# Reshaping a Two-Helix Minibinder Against a Plant ADP-Ribosyl Cyclase, Edit by Edit

The target is an ADP-ribosyl cyclase/cyclic ADP-ribose hydrolase from rosids, a group of flowering plants; the sequence used may be one domain of it. Every structure, contact and binding outcome below is a computer prediction, and none has been measured at the bench.

Target sequence: MSVTIPSPMNSMSPQGLSTSSSSTPWWKYDVFLSFRGDDTRRSFTGHLYDALKRKGVLTFRDDENLERGKSISQELLNAIEESRVAIIIFSKNYASSTWCLNELEKIVRSMKEMGLTILPVFYDMDASDVRNQTGPFQNAFDDLEDQFKENLEKVETWRVALREVANLASWPLQNR

The starting binder is a 64-residue minibinder made of two helices joined by a short turn.

Starting design: MRRRRSDRIMKRFLRFAAHVNRKQEDIRELRRRRKKDGGDEEEIEELEEEFIEILLESLIQFFS

A model of the two together, with the target as the first chain:
Amino acid sequence: MSVTIPSPMNSMSPQGLSTSSSSTPWWKYDVFLSFRGDDTRRSFTGHLYDALKRKGVLTFRDDENLERGKSISQELLNAIEESRVAIIIFSKNYASSTWCLNELEKIVRSMKEMGLTILPVFYDMDASDVRNQTGPFQNAFDDLEDQFKENLEKVETWRVALREVANLASWPLQNR
Amino acid sequence: MRRRRSDRIMKRFLRFAAHVNRKQEDIRELRRRRKKDGGDEEEIEELEEEFIEILLESLIQFFS
């Protein structure tokens, strides 16, 4: 007997989709990995990916080196939406890649709209440099502002996304 | 009286994320000391393996 949860008044599921979350979930991946390949693919991120796979964690590894070095594909954007957790591995050259930044923007949007859980990892980086776009990210954003001076709203969108994700990691430290 | 189970999943994930990031800070501090002292870094590799195991265990717990 529960005093608890008022049932949702209406079903969220489409009527023709009678799935249980354990047999046909809406997600295809447990984890989506977002990272700068040049920084960590053959080291930290590769080892993490291998460990996840050994434990049967369904993992999509974003690797911009598999694309013609260009635009994010629709398949990649779909994988983000169909993931339970996005692990973002921030490293010194992450913000130097518009591929990574566009991926980050989609990840943040998916958190807000679909409930994707974001876990930021700061690999050899200060979280404050991600939050404020300082340190290694300063030069990256100087270049982005120069490159995108006719669409500075896009650059600001990336700055806001970085700050939002960095703030997720600072909750326990905000009292300091 | 609350059922505490679903709200605890989110709070547990947030503590896990904070723990993970504290371990990364420890590794970064060790790297700074090793660079200043001129040493090389088998110790850093061991710490990164430990960090990966903590991350993996926490994710599996979050998913189960």

Helix 1 of the binder lies along a target strand running from Thr117 to Phe122 and the loop after it, Tyr123 to Asp126. Its Phe13 and Phe16 rest on the strand, while its Arg28 and Arg31 pair with the acidic loop residues Asp126 and Asp124. Helix 2 covers a greasy target helix: binder Phe51, Ile52, Leu55 and Leu56 meet target residues between Phe44 and Lys55. Near the binder's C-terminus, Phe63 settles among target Asp30, Val31, Arg84 and Val85.

Each candidate below changes the running best, meaning the best design so far. An edit is carried forward only if its candidate takes that place.

## Arg31Ile/Phe51Arg

This candidate brings a predicted loss, so the starting design remains the running best. In that design, Arg31 on helix 1 forms a salt bridge with target Asp124 and a hydrogen bond to target Tyr123, while Phe51 on helix 2 lies against target Phe44 and Val121. The model does not settle on a placement for either new side chain, so their contacts cannot be read. A likely reason for the loss is charge: Ile31 cannot pair with an aspartate, and Arg51 brings a charge to a greasy spot.

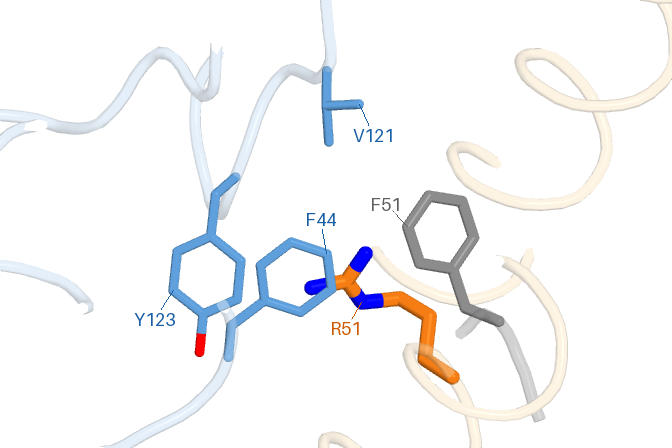
Phe51Arg, old side chain in gray and new one in orange, laid onto the earlier design's pose beside target Phe44, Val121 and Tyr123 in blue. The close-ups each come from a single predicted structure, whose polar contacts are dashed; the text counts only contacts that most of the models share.

## Phe16Tyr/Phe62Trp

A predicted loss follows here too, and neither edit is kept. Phe16, on helix 1, starts out against target Leu119; Tyr16 has no lasting contact with the target. Phe62, near the end of helix 2, moves from target Val85 to target Thr117 when it becomes Trp. Elsewhere, binder Arg28 and Arg31 lose their salt bridges with target Asp126 and Asp124. The added polarity of Tyr16 may suit Leu119 poorly, but the two edits cannot be separated.

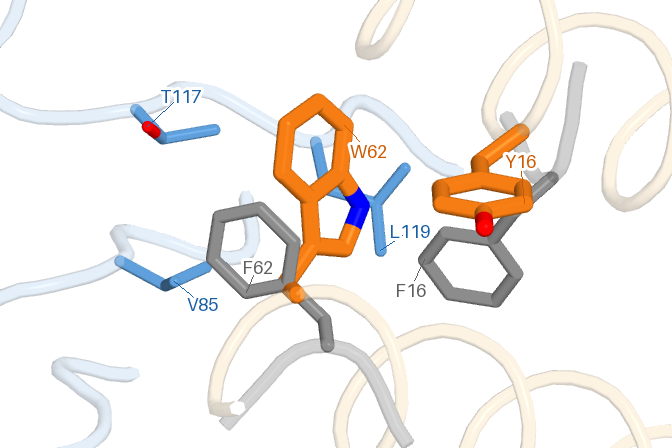
Phe62Trp and Phe16Tyr, with target Val85, Thr117 and Leu119.

## Arg3Gln/Arg32Asn

There is no real predicted change, and the running best stays as it is. Arg3 sits in the loop before helix 1 and Arg32 near that helix's far end. Neither has a steady contact with the target before or after the edit, which probably explains the flat result. Small changes appear elsewhere: the Asn21 side chain gains a hydrogen bond to the backbone of target Phe122, Gln24 reaches target Tyr123, and Arg28 loses its salt bridge with target Asp126.

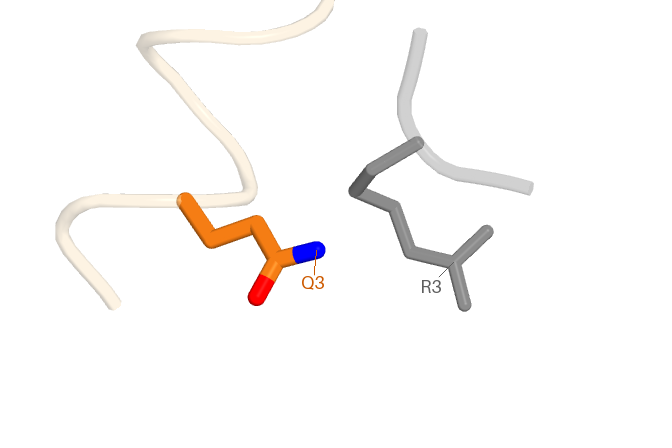
Arg3Gln, with the old binder laid onto the new pose; no target residue is close enough to be drawn.

## Arg3Leu/Arg32Lys

The prediction is level again, and these edits are set aside. Leu3 swaps a charged side chain for a greasy one, while Lys32 keeps the positive charge. Neither new residue finds a steady partner on the target, just as the arginines did not. With nothing gained or lost at the interface, a flat result is what one would expect.

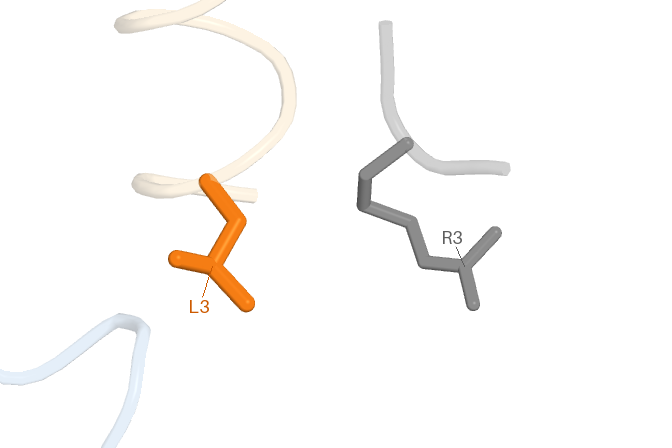
Arg3Leu, with the old binder laid onto the new pose; no target residue is close enough to be drawn.

## Gln24Glu/Glu48Thr

The pair gives a predicted loss, and the running best is unchanged. Gln24, on helix 1, rests on target Val121. Glu48, early in helix 2, touches target Tyr123 and hydrogen-bonds to it. The model offers no dependable placement for Glu24 or Thr48. Thr is shorter than Glu, so it may fail to reach Tyr123, though the effect of Gln24Glu cannot be told apart from it.

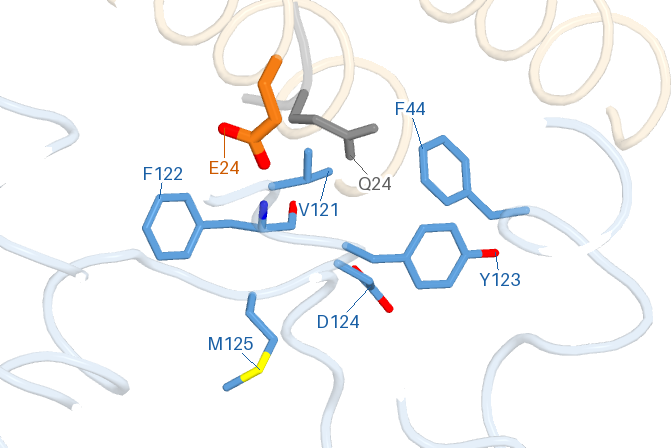
Gln24Glu, with target Phe44, Val121, Phe122, Tyr123, Asp124 and Met125.

## Arg3Lys/Ile52Met/Phe63Met

With these three edits comes a predicted loss, and none is carried forward. Lys3 still has no steady target contact. On helix 2, Met52 keeps all the neighbors of Ile52: target Phe44, His47 and Leu48. Met63 trades target Val31 for Val57, stays near Asp30, Arg84 and Val85, and gains a hydrogen bond from its own backbone to Arg84. Farther away, the Arg28 side chain loses its hydrogen bond to the backbone of target Met125. The contacts at the edited sites look largely intact, so they do not explain the result.

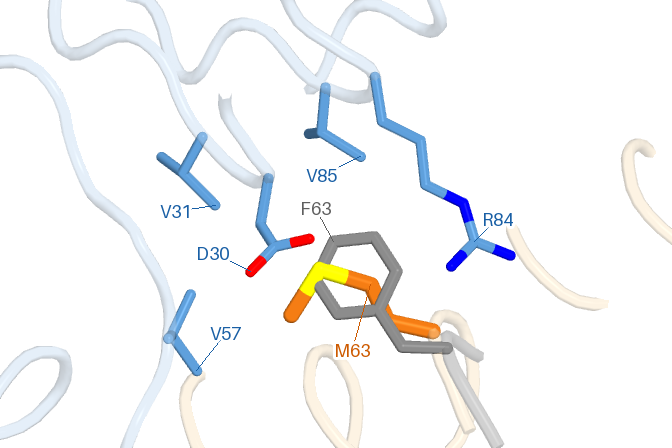
Phe63Met, with target Asp30, Val31, Val57, Arg84 and Val85.

## Ile60Met/Phe63Tyr

This candidate also shows a predicted loss and is not kept. Ile60, on the last stretch of helix 2, sits on target Lys55; Met60 only grazes Lys55 and Val57. Tyr63 gains a hydrogen bond to the backbone of target Asp30 and still touches Asp30 and Arg84, but it gives up Val31 and Val85. One plausible reading is that the more polar Tyr pays for its new bond with greasy contact. Met60 may share the blame.

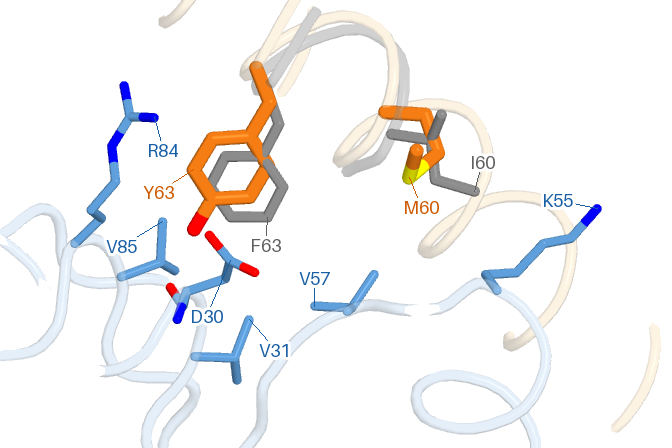
Phe63Tyr and Ile60Met, with target Asp30, Val31, Lys55, Val57, Arg84 and Val85.

## Arg3Thr/Glu25Phe

Here the prediction barely moves, and the running best stands. Thr3 has no steady target contact. Glu25, on helix 1, has its negative charge close to that of target Asp126; Phe25 removes this clash of like charges but merely brushes Asp126. Meanwhile, binder Leu14 loses target Trp171, and Arg28 loses its hydrogen bond to the Met125 backbone and its packing against Asp126. The relief in charge may be offset by these losses.

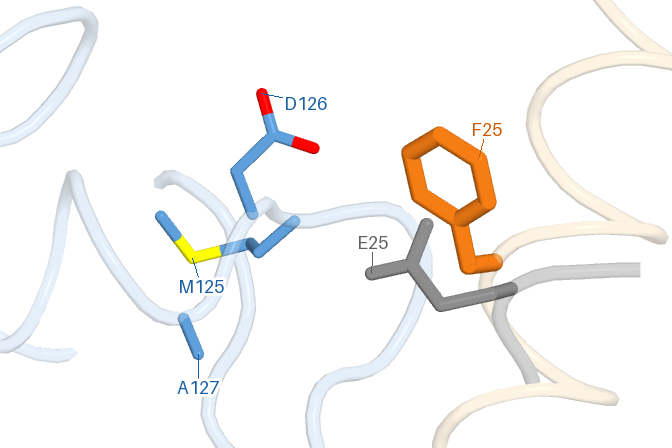
Glu25Phe, with target Met125, Asp126 and Ala127.

## Ile9Phe/Leu56Val

The result is a large predicted gain, so Phe9 and Val56 are carried forward in a new running best. Ile9, early in helix 1, has no steady target contact; the bulkier Phe9 lightly touches target Thr117. On helix 2, Val56 is smaller than Leu but keeps its place against target Ala51, Leu52 and Lys55. Elsewhere, Arg3 now lies on target Trp26, the Asn21 side chain hydrogen-bonds to the Phe122 backbone, and Arg28 forms a salt bridge with Asp124. Binder Ala18 loses target Pro172, and Arg28 loses its bond to the Met125 backbone. The wider set of polar contacts may help, but the share owed to each edit is unknown.

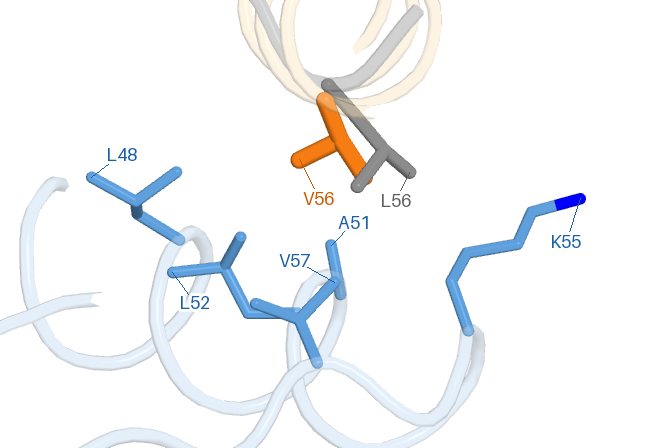
Leu56Val, with target Leu48, Ala51, Leu52, Lys55 and Val57.

## Arg22Ser/Arg28Lys/Phe63Ser

Against the new running best, this candidate suffers a large predicted loss and is dropped. Arg22, on helix 1, grazes target Leu173 and Arg176; Ser22 touches nothing steadily. Arg28 has salt bridges with both Asp124 and Asp126 of the target, but Lys28 keeps only the one with Asp126. Ser63 just skims target Arg84, where Phe63 also covered Val85. The binder settles differently on the target as well. Ser is small and polar, so lost greasy contact at position 63 is a likely contributor, alongside the weaker charge pairing.

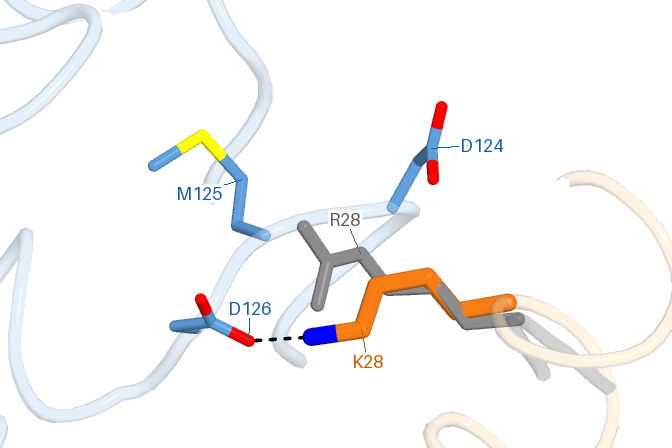
Arg28Lys, with target Asp124, Met125 and Asp126.

## Leu14Ile/Arg31Tyr

Another large predicted loss follows, and the running best holds. Leu14, on helix 1, only skims target Leu168, whereas Ile14 lies against target Trp171. Tyr31 touches target Tyr123 and Asp124, but the salt bridge that Arg31 made with Asp124 is gone. The binder also changes its seating, and Phe13 loses target Ile118 and Leu119. Tyr lacks the positive charge needed to pair with Asp124, which probably matters here, though Leu14Ile is not cleared.

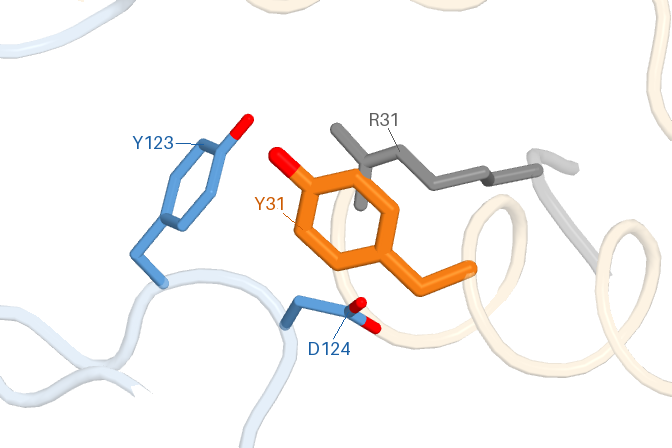
Arg31Tyr, with target Tyr123 and Asp124.

## Arg2Lys/Phe9Ile/Leu14Ile

These edits together give a large predicted loss, and none is kept. Arg2, in the opening loop, lightly touches target Trp26, Glu113, Met114 and Gly115; Lys2 has no steady contact. Phe9Ile restores the original residue and gives up the touch on target Thr117. Ile14 again finds Trp171. Binder Arg3 comes away from Trp26, and Phe13 loses Ile118. Ile9 is smaller than Phe9, so lost reach may play a part, but the three edits cannot be untangled.

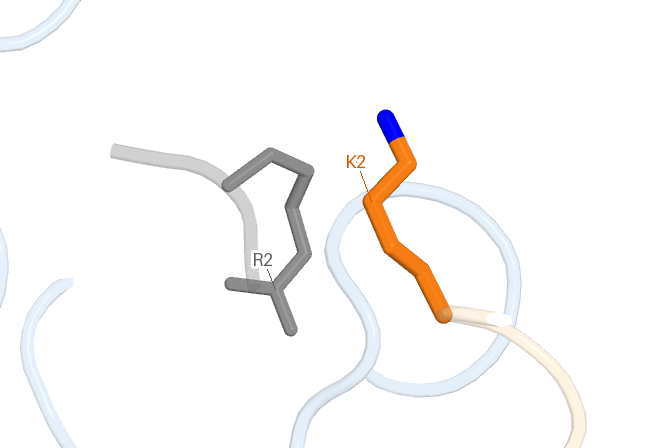
Arg2Lys, with the old binder laid onto the new pose; no target residue is close enough to be drawn.

## Arg3Val/Leu14Tyr/Asn21Thr

This candidate shows a plain predicted gain, so Val3, Tyr14 and Thr21 join Phe9 and Val56 in the running best. Arg3 rests on target Trp26 but has its positive charge near that of target Arg84; Val3 skims Trp26 without that conflict. Tyr14 sits firmly against target Leu168, which Leu14 only grazed. Thr21 stays on target Phe122 but gives up the side-chain hydrogen bonds that Asn21 made to the backbones of Pro120 and Phe122. The larger, aromatic Tyr14 may outweigh that cost, though no single edit can claim the gain.

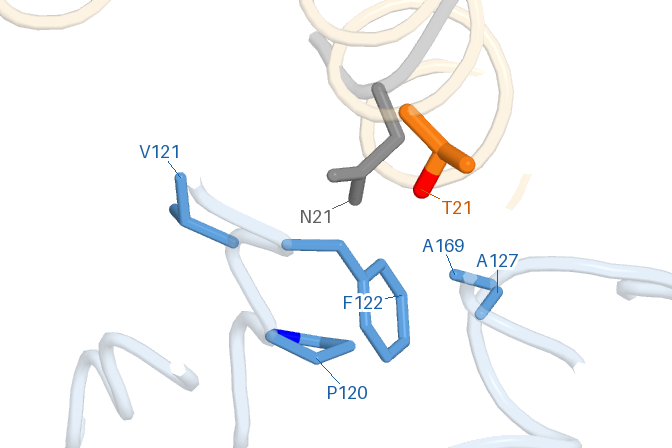
Asn21Thr, with target Pro120, Val121, Phe122, Ala127 and Ala169.

## Lys11Leu/Ala18Met/Phe63Met

The outcome is a large predicted loss, and the running best is kept. Leu11, like Lys11, has no steady target contact. Ala18 grazes target Ala169 and Pro172, while Met18 grazes Leu173 instead. Met63 holds Asp30, Arg84 and Val85, along with its own backbone's hydrogen bond to Arg84, but exchanges Val31 for Val57. The binder sits differently, and contacts from Arg2 to target Met114 and from Thr21 to Phe122 disappear. Nothing at the edited sites clearly accounts for so large a drop.

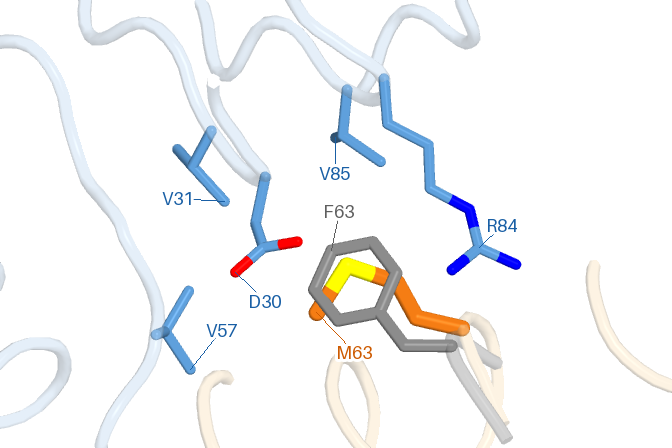
Phe63Met, with target Asp30, Val31, Val57, Arg84 and Val85.

## Asp7Glu/Met10Arg/Thr21Asn

The prediction stays about level, so these edits are not adopted. On helix 1, Glu7 grazes target Trp171 and Arg10 rests on it, where Asp7 and Met10 had no steady contact. Asn21 regains its side-chain hydrogen bonds to the backbones of target Pro120 and Phe122. The binder shifts in its seat, however, and Leu55 loses target Leu48. New contacts may simply be balanced by that loss.

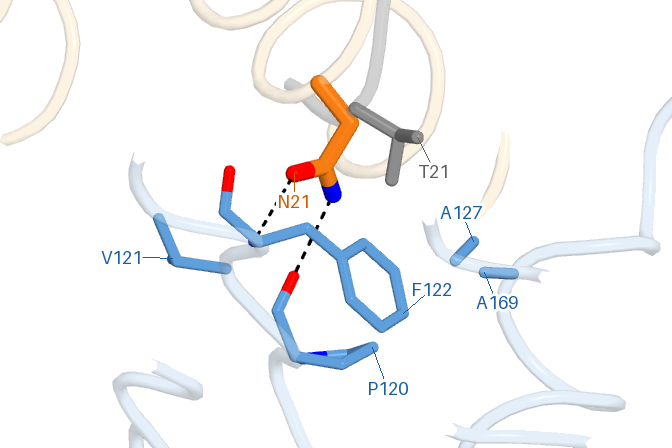
Thr21Asn, with target Pro120, Val121, Phe122, Ala127 and Ala169.

## Phe13Val/Glu25Ala

A large predicted loss results, and the running best is unchanged. Phe13, on helix 1, lies across target Thr117, Ile118 and Leu119; Val13 reaches only Thr117. Neither Glu25 nor Ala25 has a steady target contact, and Ile60 comes away from Val57. Val is much smaller than Phe, so lost greasy contact at position 13 is the likelier cause, although the pairing leaves this unproven.

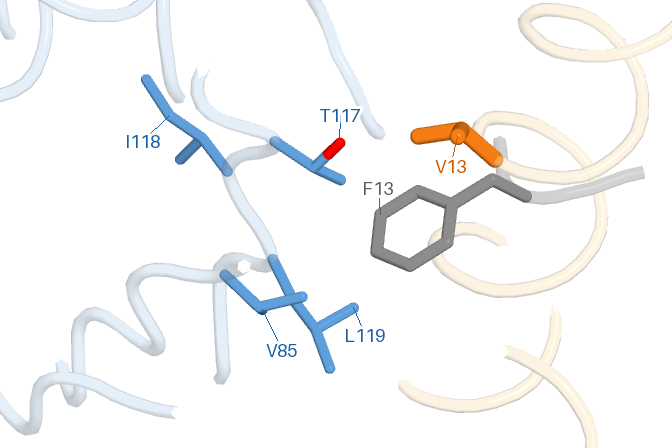
Phe13Val, with target Val85, Thr117, Ile118 and Leu119.

## Arg15Glu/Thr21Asn

No meaningful change is predicted, and the running best stays in place. Arg15, on helix 1, merely grazes target Pro172, and Glu15 does the same despite its opposite charge. Asn21 again regains its hydrogen bonds to the Pro120 and Phe122 backbones. Glu25 now has its negative charge near that of target Asp126, which may cancel some of the benefit.

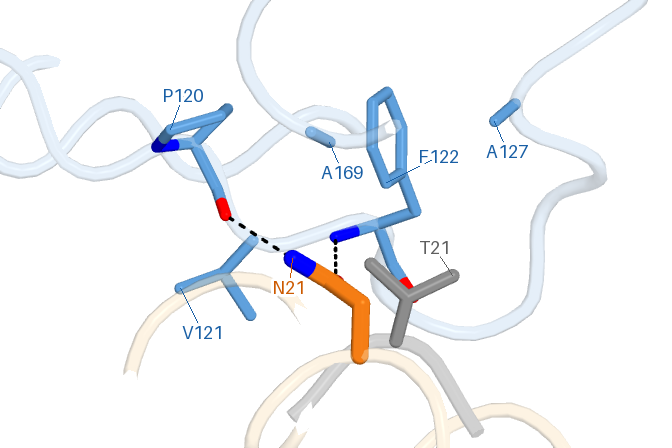
Thr21Asn, with target Pro120, Val121, Phe122, Ala127 and Ala169.

## The overall best design

The overall best is the starting design with Arg3Val, Ile9Phe, Leu14Tyr, Asn21Thr and Leu56Val. It shows a large predicted gain over the start, and its modelled interface is confident.

Final design: MRVRRSDRFMKRFYRFAAHVTRKQEDIRELRRRRKKDGGDEEEIEELEEEFIEILVESLIQFFS

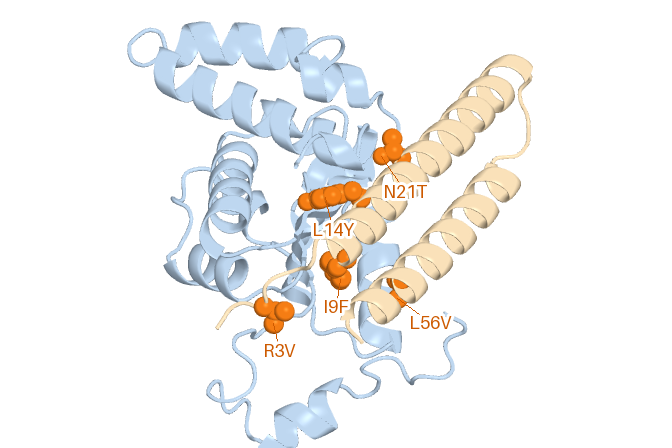
The whole final complex, with the target in pale blue, the binder in pale orange and the side chains that differ from the start as orange spheres.

## What this target wants from a binder

The predictions favor a greasy face on helix 1. Phe13 covers target Thr117 to Leu119, and Phe16 meets Leu119. Shrinking the first or adding polarity to the second coincides with a loss. At position 14, Tyr is part of a gain, while Ile appears in two large losses, always with other edits.

They also favor positive charge facing the acidic loop. Arg28 and Arg31 pair with target Asp124, and Arg28 with Asp126 too. Neither Ile nor Tyr at position 31 can replace that charge, and even Lys at position 28 appears in a large loss. Glu48 is worth keeping for its bond to Tyr123.

On helix 2, the predictions favor greasy side chains at positions 51, 52, 55, 56 and 60 against the target's Phe44-to-Lys55 helix, with Val working well at 56. A charge at position 51 is best avoided. Position 63 seems to want Phe: Met, Tyr and Ser all appear in losing candidates, though never alone.

Other places are more forgiving. Position 21 accepts Asn or Thr, and position 32 tolerates Asn or Lys. Position 3 accepts several side chains, with Val part of a gain. Extra contacts are no guarantee: several candidates gain some and still fall behind, so it is safer to protect the greasy core and the arginine pairs first.